# Substitutions in a nanobody directed at a bacterial secondary thiamine-phosphate synthase enzyme

The target was a bacterial secondary thiamine-phosphate synthase enzyme.

Target sequence: MAVHGGMLRVETAGDGKIVDLTDGVRSVVRTSGVVRGAATVFARGATVAVTTMEYEPGGVEDLTELLEQLVPRARAWAHSRLNGDTNAHAHVRAALIGPSESVPIVEGELLLGTWQQIVLLDFDDRPRQREVAVQILS

Starting nanobody, numbered sequentially along the chain: QVQLVESGGGLVQPGGSLRLSCVDSRSLLIFYDLNWYRQAPGKERELVAALFKGNIELYADSVKGRFTISRDNAKNTVYLQMRDLKPEDTAVYYCNLYDPKTGEATPWGQGTQVTVSS

In silico complex, binder last:
Amino acid sequence: MAVHGGMLRVETAGDGKIVDLTDGVRSVVRTSGVVRGAATVFARGATVAVTTMEYEPGGVEDLTELLEQLVPRARAWAHSRLNGDTNAHAHVRAALIGPSESVPIVEGELLLGTWQQIVLLDFDDRPRQREVAVQILS
Amino acid sequence: QVQLVESGGGLVQPGGSLRLSCVDSRSLLIFYDLNWYRQAPGKERELVAALFKGNIELYADSVKGRFTISRDNAKNTVYLQMRDLKPEDTAVYYCNLYDPKTGEATPWGQGTQVTVSS
Repeated sequence: MAVHGGMLRVETAGDGKIVDLTDGVRSVVRTSGVVRGAATVFARGATVAVTTMEYEPGGVEDLTELLEQLVPRARAWAHSRLNGDTNAHAHVRAALIGPSESVPIVEGELLLGTWQQIVLLDFDDRPRQREVAVQILS
Repeated sequence: QVQLVESGGGLVQPGGSLRLSCVDSRSLLIFYDLNWYRQAPGKERELVAALFKGNIELYADSVKGRFTISRDNAKNTVYLQMRDLKPEDTAVYYCNLYDPKTGEATPWGQGTQVTVSS
């Protein structure tokens, strides 16, 4: 009874591009009419992740550089050797961050801070169309 | 207050296709969320599809995979391409522009009727 939702379709350039999903999620909440509950945001794919951050050029650059330092593309990854691909770093980065966030809804609004956006990270090494499910539970 | 003008509706058989258009000569589409809603008789208006900044598309579960929202900025036109139409898609379809900074939306137009009959 109390499940509403929508699917966001996002064209990504890949390679660590970060896309601001906040307005899309707000639209699902607004149209659901839910006043108190939660929005669960889930990105479908092994090389994508969802988190919150301040979505601005400096922070995006800093996160991107840190991920390259910690989980570099140019490494002898077992996944790449065993599967014959070049995107092992994308799988590892996605697993470290996770594919979903749950954001409370209070008074019909997402309970986000002023400088807090819901973002999609697409770590794959090619452009893709990604699906992001938004489920509203009340 | 200027209203958007919807067009492209009509009578179609199940499985058919239609492309709806929505024209607003005053707005710059790239600054707004672009929305298609529908309202069936006796039901509340519901969001069908939206197009946000960054070309992020939203679809209601009921139309996912069958409908595509798009825009043509040169013509100030929003489109809704509908394929594999079903009787439950019968409704009056409306568009609006929504400014996420102010929370304001354009007024509803007259809409365009889509009828899917078996």

All structures and binding effects described here were computed rather than measured.

## 1. F52Q+E57W+Y59E

F52Q+E57W+Y59E was predicted to weaken binding greatly relative to the starting design. In the original CDR2, F52 lay against target helix residues G24 and S27, while E57 and Y59 made backbone-to-backbone hydrogen bonds with target strand residues R9 and M7, respectively. The mutant could not be placed reliably on the target, and no single substitution could be blamed.

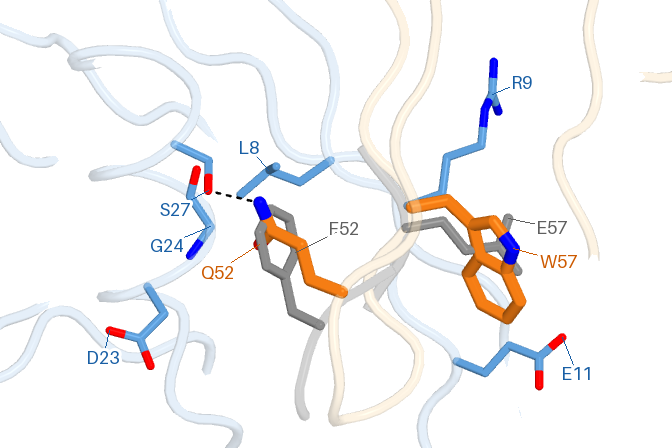
E57W and F52Q are shown near target R9, G24 and S27, with old side chains gray, new ones orange and target residues blue. Only one of the repeated predictions is pictured each time, with dashes for its possible hydrogen bonds; some don't hold up in repeat predictions, and the text doesn't count them.

## 2. L58M

L58M left predicted binding essentially unchanged and was not kept. L58 in CDR2 rested on target G6, L8 and V28, and methionine retained the latter two contacts. Elsewhere, nanobody K64 gained a salt bridge to target E131, and I56 lost contact with target V10. The site appeared to tolerate another hydrophobic side chain of similar size.

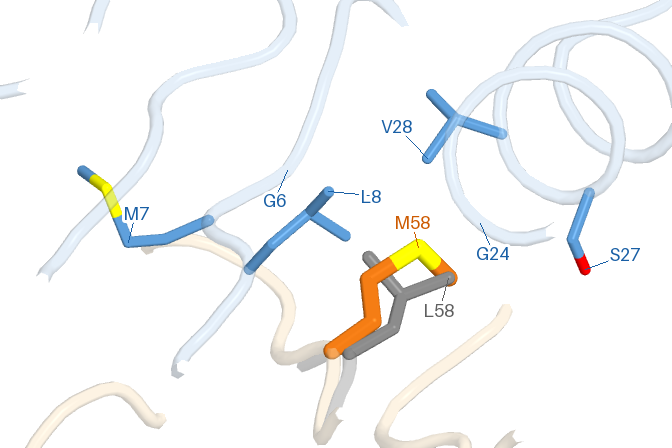
L58M is shown among target G6, M7, L8, G24, S27 and V28.

## 3. E57D+P100R

E57D+P100R was computed to be highly unfavorable. E57 had both paired with the backbone of target R9 and packed against that residue, whereas P100 in CDR3 had no stable contact. Shortening the acid or replacing the rigid proline may have been responsible, but no dependable complex emerged to distinguish them.

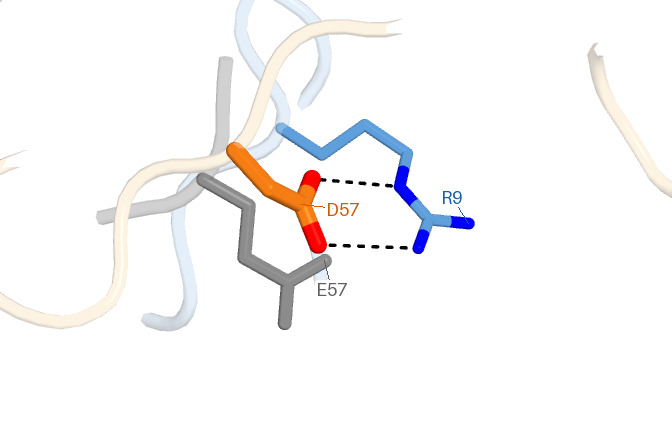
E57D is shown beside target R9.

## 4. Y98E

Predicted binding was much stronger with Y98E, which became the best design so far. The CDR3 tyrosine had packed against target R30, which glutamate only grazed. Nanobody P100 gained contact with target D23, and the K101 backbone formed a hydrogen bond to R30. Meanwhile, L47 lost contact with target T31, and Y59 and K64 lost their interactions with target M7. An acid suits the neighborhood of an arginine, but so faint a contact suggested that the gain lay partly in how CDR3 settled.

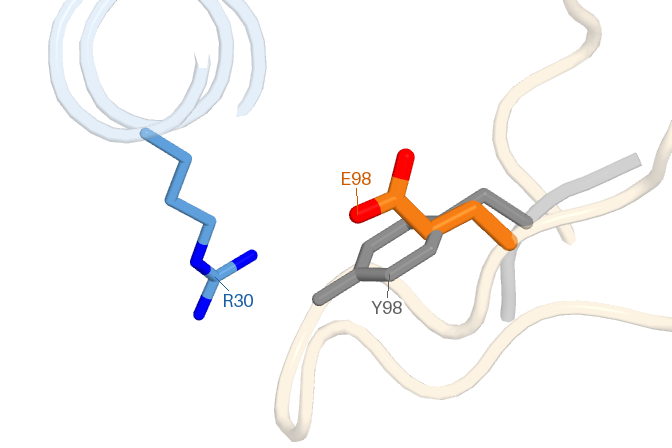
Y98E is shown beside target R30.

## 5. E57L+L58Q+E98Q

E57L+L58Q+E98Q was expected to hurt considerably. L57 preserved the backbone hydrogen bond to target R9 but not the salt bridge that E57 made in the best design so far. Q58 merely brushed target G6, L8 and V28, where leucine had packed, and Q98 only skimmed target S27 and R30. Lost charge pairing and poorer hydrophobic packing plausibly both contributed.

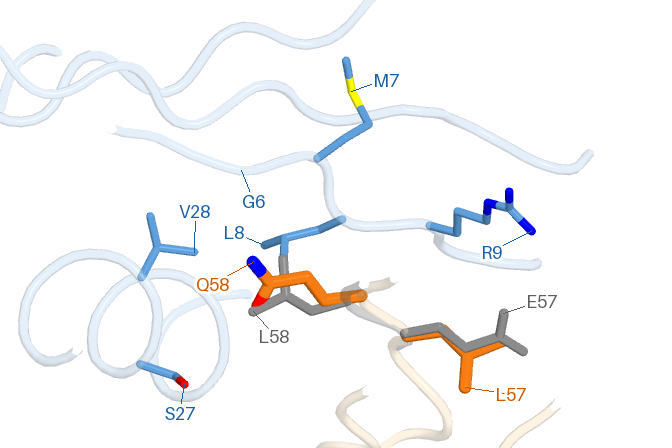
L58Q and E57L are shown with target G6, L8, R9 and V28.

## 6. D33Y+F52Y+L58T

D33Y+F52Y+L58T was predicted to impair binding severely. The mutant removed a possible repulsion between D33 in CDR1 and target D23, but it also altered F52, which covered target D23, G24 and S27, and put a short polar residue in place of L58. Its binding geometry was uncertain, so disturbed packing remained only a possible explanation.

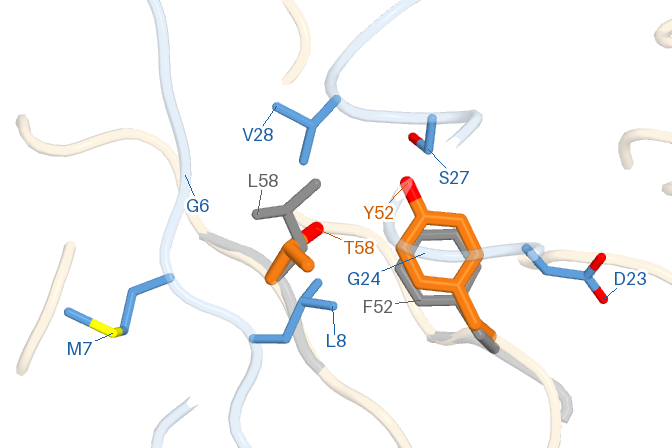
L58T and F52Y are overlaid on the earlier design's pose near target L8, D23, G24, S27 and V28.

## 7. G54N+I56V

G54N+I56V was predicted to strengthen binding and joined Y98E in the best design so far. G54 in CDR2 had no persistent contact, whereas asparagine formed a hydrogen bond to the backbone of target D20. V56 kept isoleucine's packing against target L8, V10 and L21, though not V19.

Nanobody Y59 recovered its backbone bond with target M7, and E57 packed against target R9, although close to the like-charged target E11. The contacts of P100 with target D23 and K101 with target R30 were lost. The added CDR2 hydrogen bonds may have outweighed these costs.

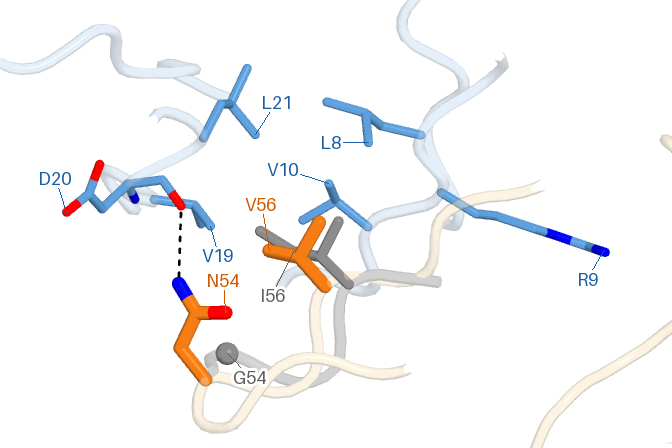
I56V and G54N are shown with target L8, V10, V19, D20 and L21.

## 8. N54S

With N54S, predicted binding was weaker. Serine hardly reached target D20 and did not reproduce asparagine's hydrogen bond to its backbone, probably because it was too short. This single substitution supported a contribution from N54 to the preceding gain.

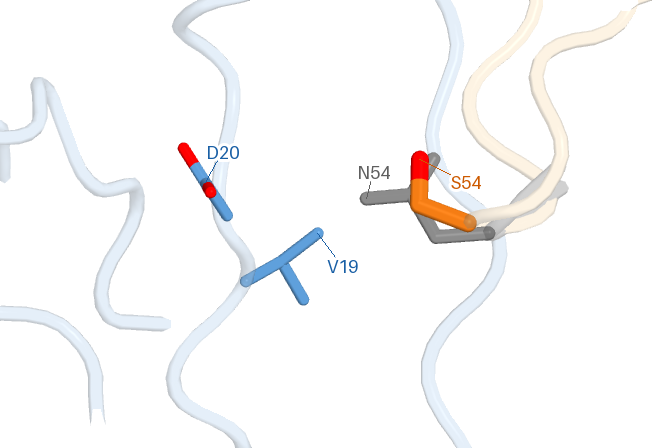
N54S is shown beside target V19 and D20.

## 9. Y32N+E98W

Y32N+E98W was computed to be roughly neutral and was not adopted. Neither residue at CDR1 position 32 engaged the target steadily. In the best design so far, E98 formed a salt bridge with target R30, and tryptophan replaced this with packing against the same arginine, while V56 lost contact with target L21. A negative charge at position 98 thus appeared dispensable.

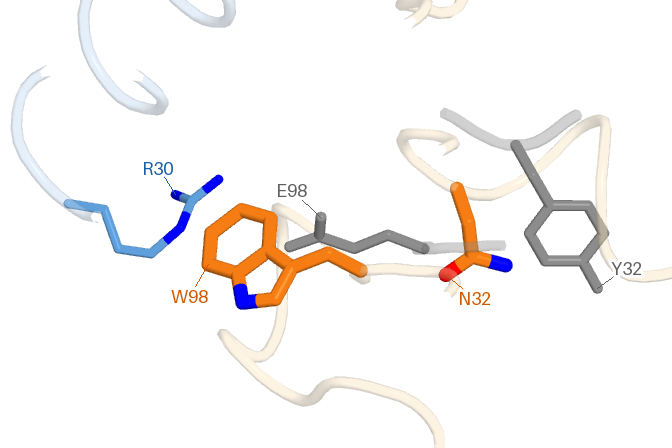
E98W and Y32N are shown with target R30.

## 10. F52L

F52L alone was predicted to weaken binding sharply. Phenylalanine had covered target D23, G24 and S27, and no reliable bound arrangement was found with leucine. Because glycine leaves a helix surface open, a flat ring may have fitted over G24 in a way that a branched aliphatic side chain could not.

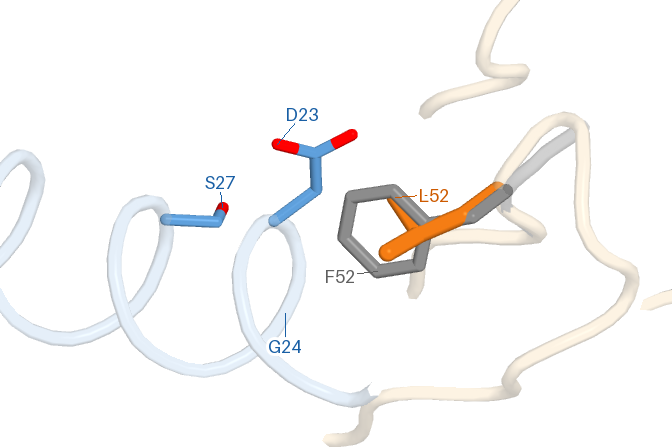
F52L is overlaid on the earlier design's pose beside target D23, G24 and S27.

## 11. F52A+E57G+Y59K

Predicted binding was far weaker for F52A+E57G+Y59K. The mutant removed the ring facing the target helix and both side chains that lay against target R9, and it yielded no trustworthy complex. Given the F52L result, loss of the ring may have sufficed, although a flexible glycine could also have loosened the backbone pairing.

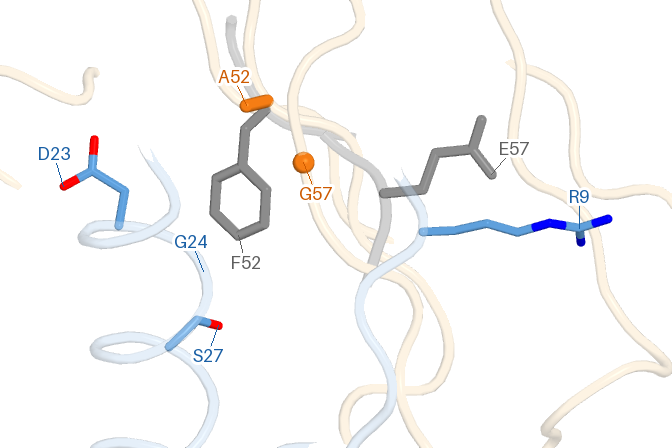
E57G and F52A are overlaid on the earlier design's pose near target R9, D23, G24 and S27.

## 12. N55D+L58A

N55D+L58A was computed to be strongly unfavorable. CDR2 position 55 made only marginal contact with target R9 before and after. Alanine, however, exchanged leucine's packing against target G6, L8 and V28 for glancing contacts with M7 and L8, and nanobody V56 also lost its packing against L8. The emptied hydrophobic site was the likelier cause.

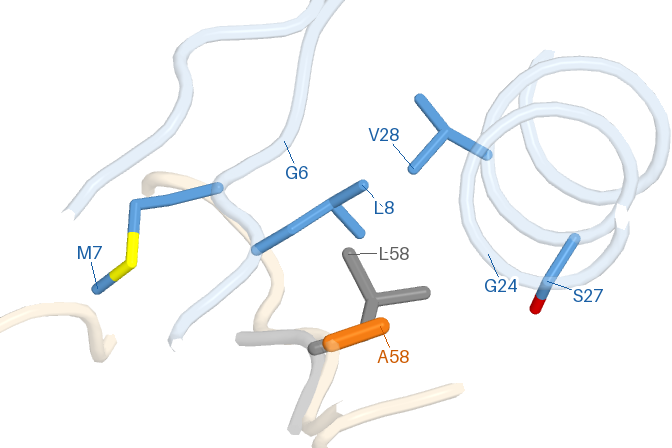
L58A is shown among target G6, M7, L8 and V28.

## 13. V56D+Y59F

V56D+Y59F was expected to hurt binding badly. V56 had sat against target L8, V10 and L21, where burying a charge would probably be costly. Y59F removed only a hydroxyl from a residue contacting target M7 and R9. Aspartate was therefore the more plausible cause, but the mutant's placement was unresolved and neither substitution was tested alone.

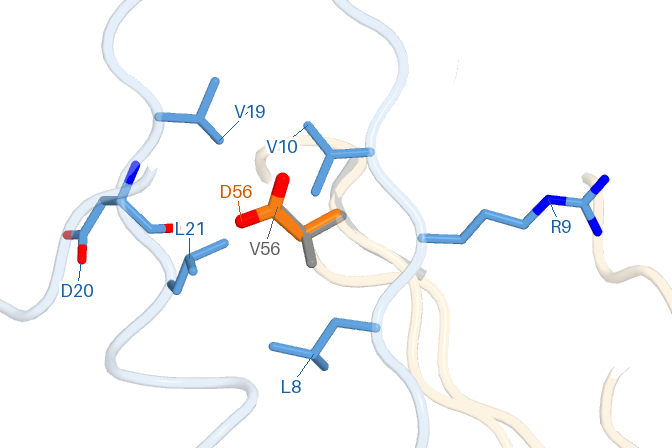
V56D is overlaid on the earlier design's pose near target L8, V10, V19 and L21.

## 14. L34P+E98W+G103K

L34P+E98W+G103K was predicted to improve binding, and all three substitutions were carried forward. Where G103 in CDR3 had lacked a stable partner, lysine formed a salt bridge with target E109. W98 again traded the salt bridge to target R30 for packing, and CDR1 position 34 had no lasting contact before or after. Nanobody V56 lost contact with target L21, and E57 no longer lay near target E11. Since E98W had been part of a neutral mutant, the new salt bridge was an attractive explanation, though an indirect effect of proline could not be excluded.

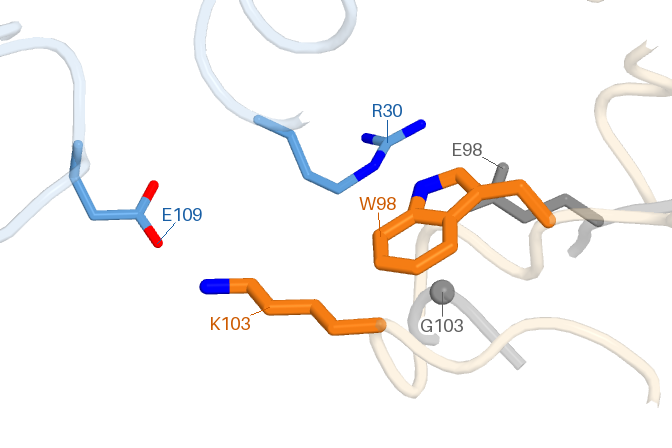
E98W and G103K are shown with target R30 and E109.

## 15. N55F+V56L+Y59S

Predicted binding became much weaker with N55F+V56L+Y59S. F55 remained peripheral, and L56 reached target L21 as well as L8 and V10. S59 kept the backbone bond with target M7 but lacked tyrosine's packing against R9. Although nanobody D61 gained contact with target G5, N54 lost its hydrogen bond to target D20, and K64 its contact with M7. These losses may together have explained the decline.

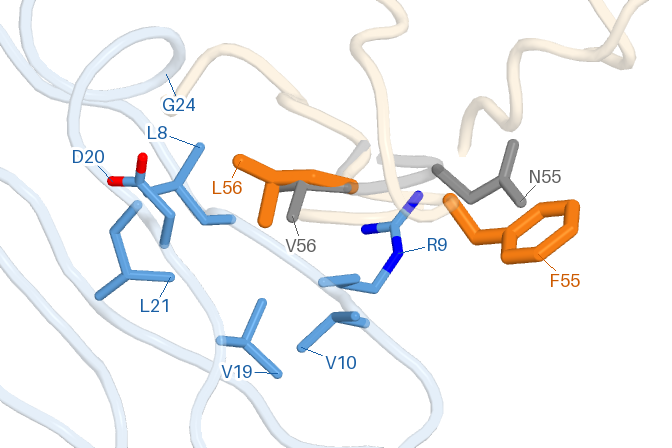
V56L and N55F are shown with target L8, R9, V10, D20 and L21.

## The final design and what the target favored

The best design overall was mutant 14, which carried L34P+G54N+I56V+Y98W+G103K relative to the start and was predicted to bind far more strongly.

Final sequence: QVQLVESGGGLVQPGGSLRLSCVDSRSLLIFYDPNWYRQAPGKERELVAALFKNNVELYADSVKGRFTISRDNAKNTVYLQMRDLKPEDTAVYYCNLWDPKTKEATPWGQGTQVTVSS

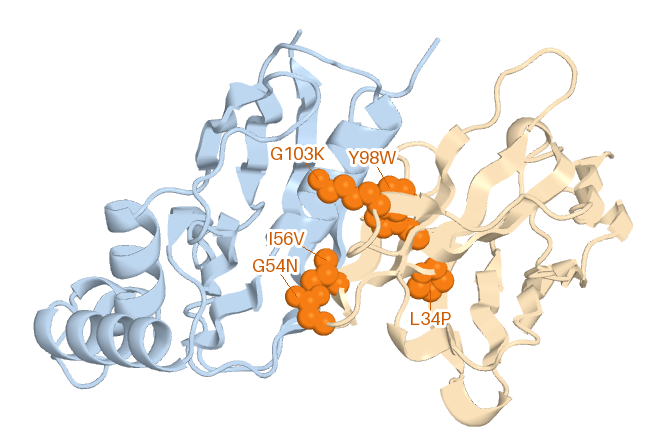
The final complex is shown with the target pale blue, the nanobody pale orange and side chains differing from the start as orange spheres.

CDR2 carried most of the modelled interface. The predictions favored phenylalanine at position 52 over target D23, G24 and S27, asparagine at 54 to reach the target D20 backbone, and medium-sized hydrophobic residues at 56 and 58 against target L8, V10 and V28. E57 and Y59 paired with the target backbone at R9 and M7 and also engaged R9 by a salt bridge and packing, respectively, although neither was varied alone. In CDR3, the predictions favored glutamate or tryptophan at 98 beside target R30 and, less certainly, lysine at 103 opposite target E109.

They argued against replacing F52 with leucine or shortening N54 to serine. On the evidence of combined substitutions only, they also disfavored an acid at 56, a small or polar residue at 58, and the tested replacements of E57 and Y59.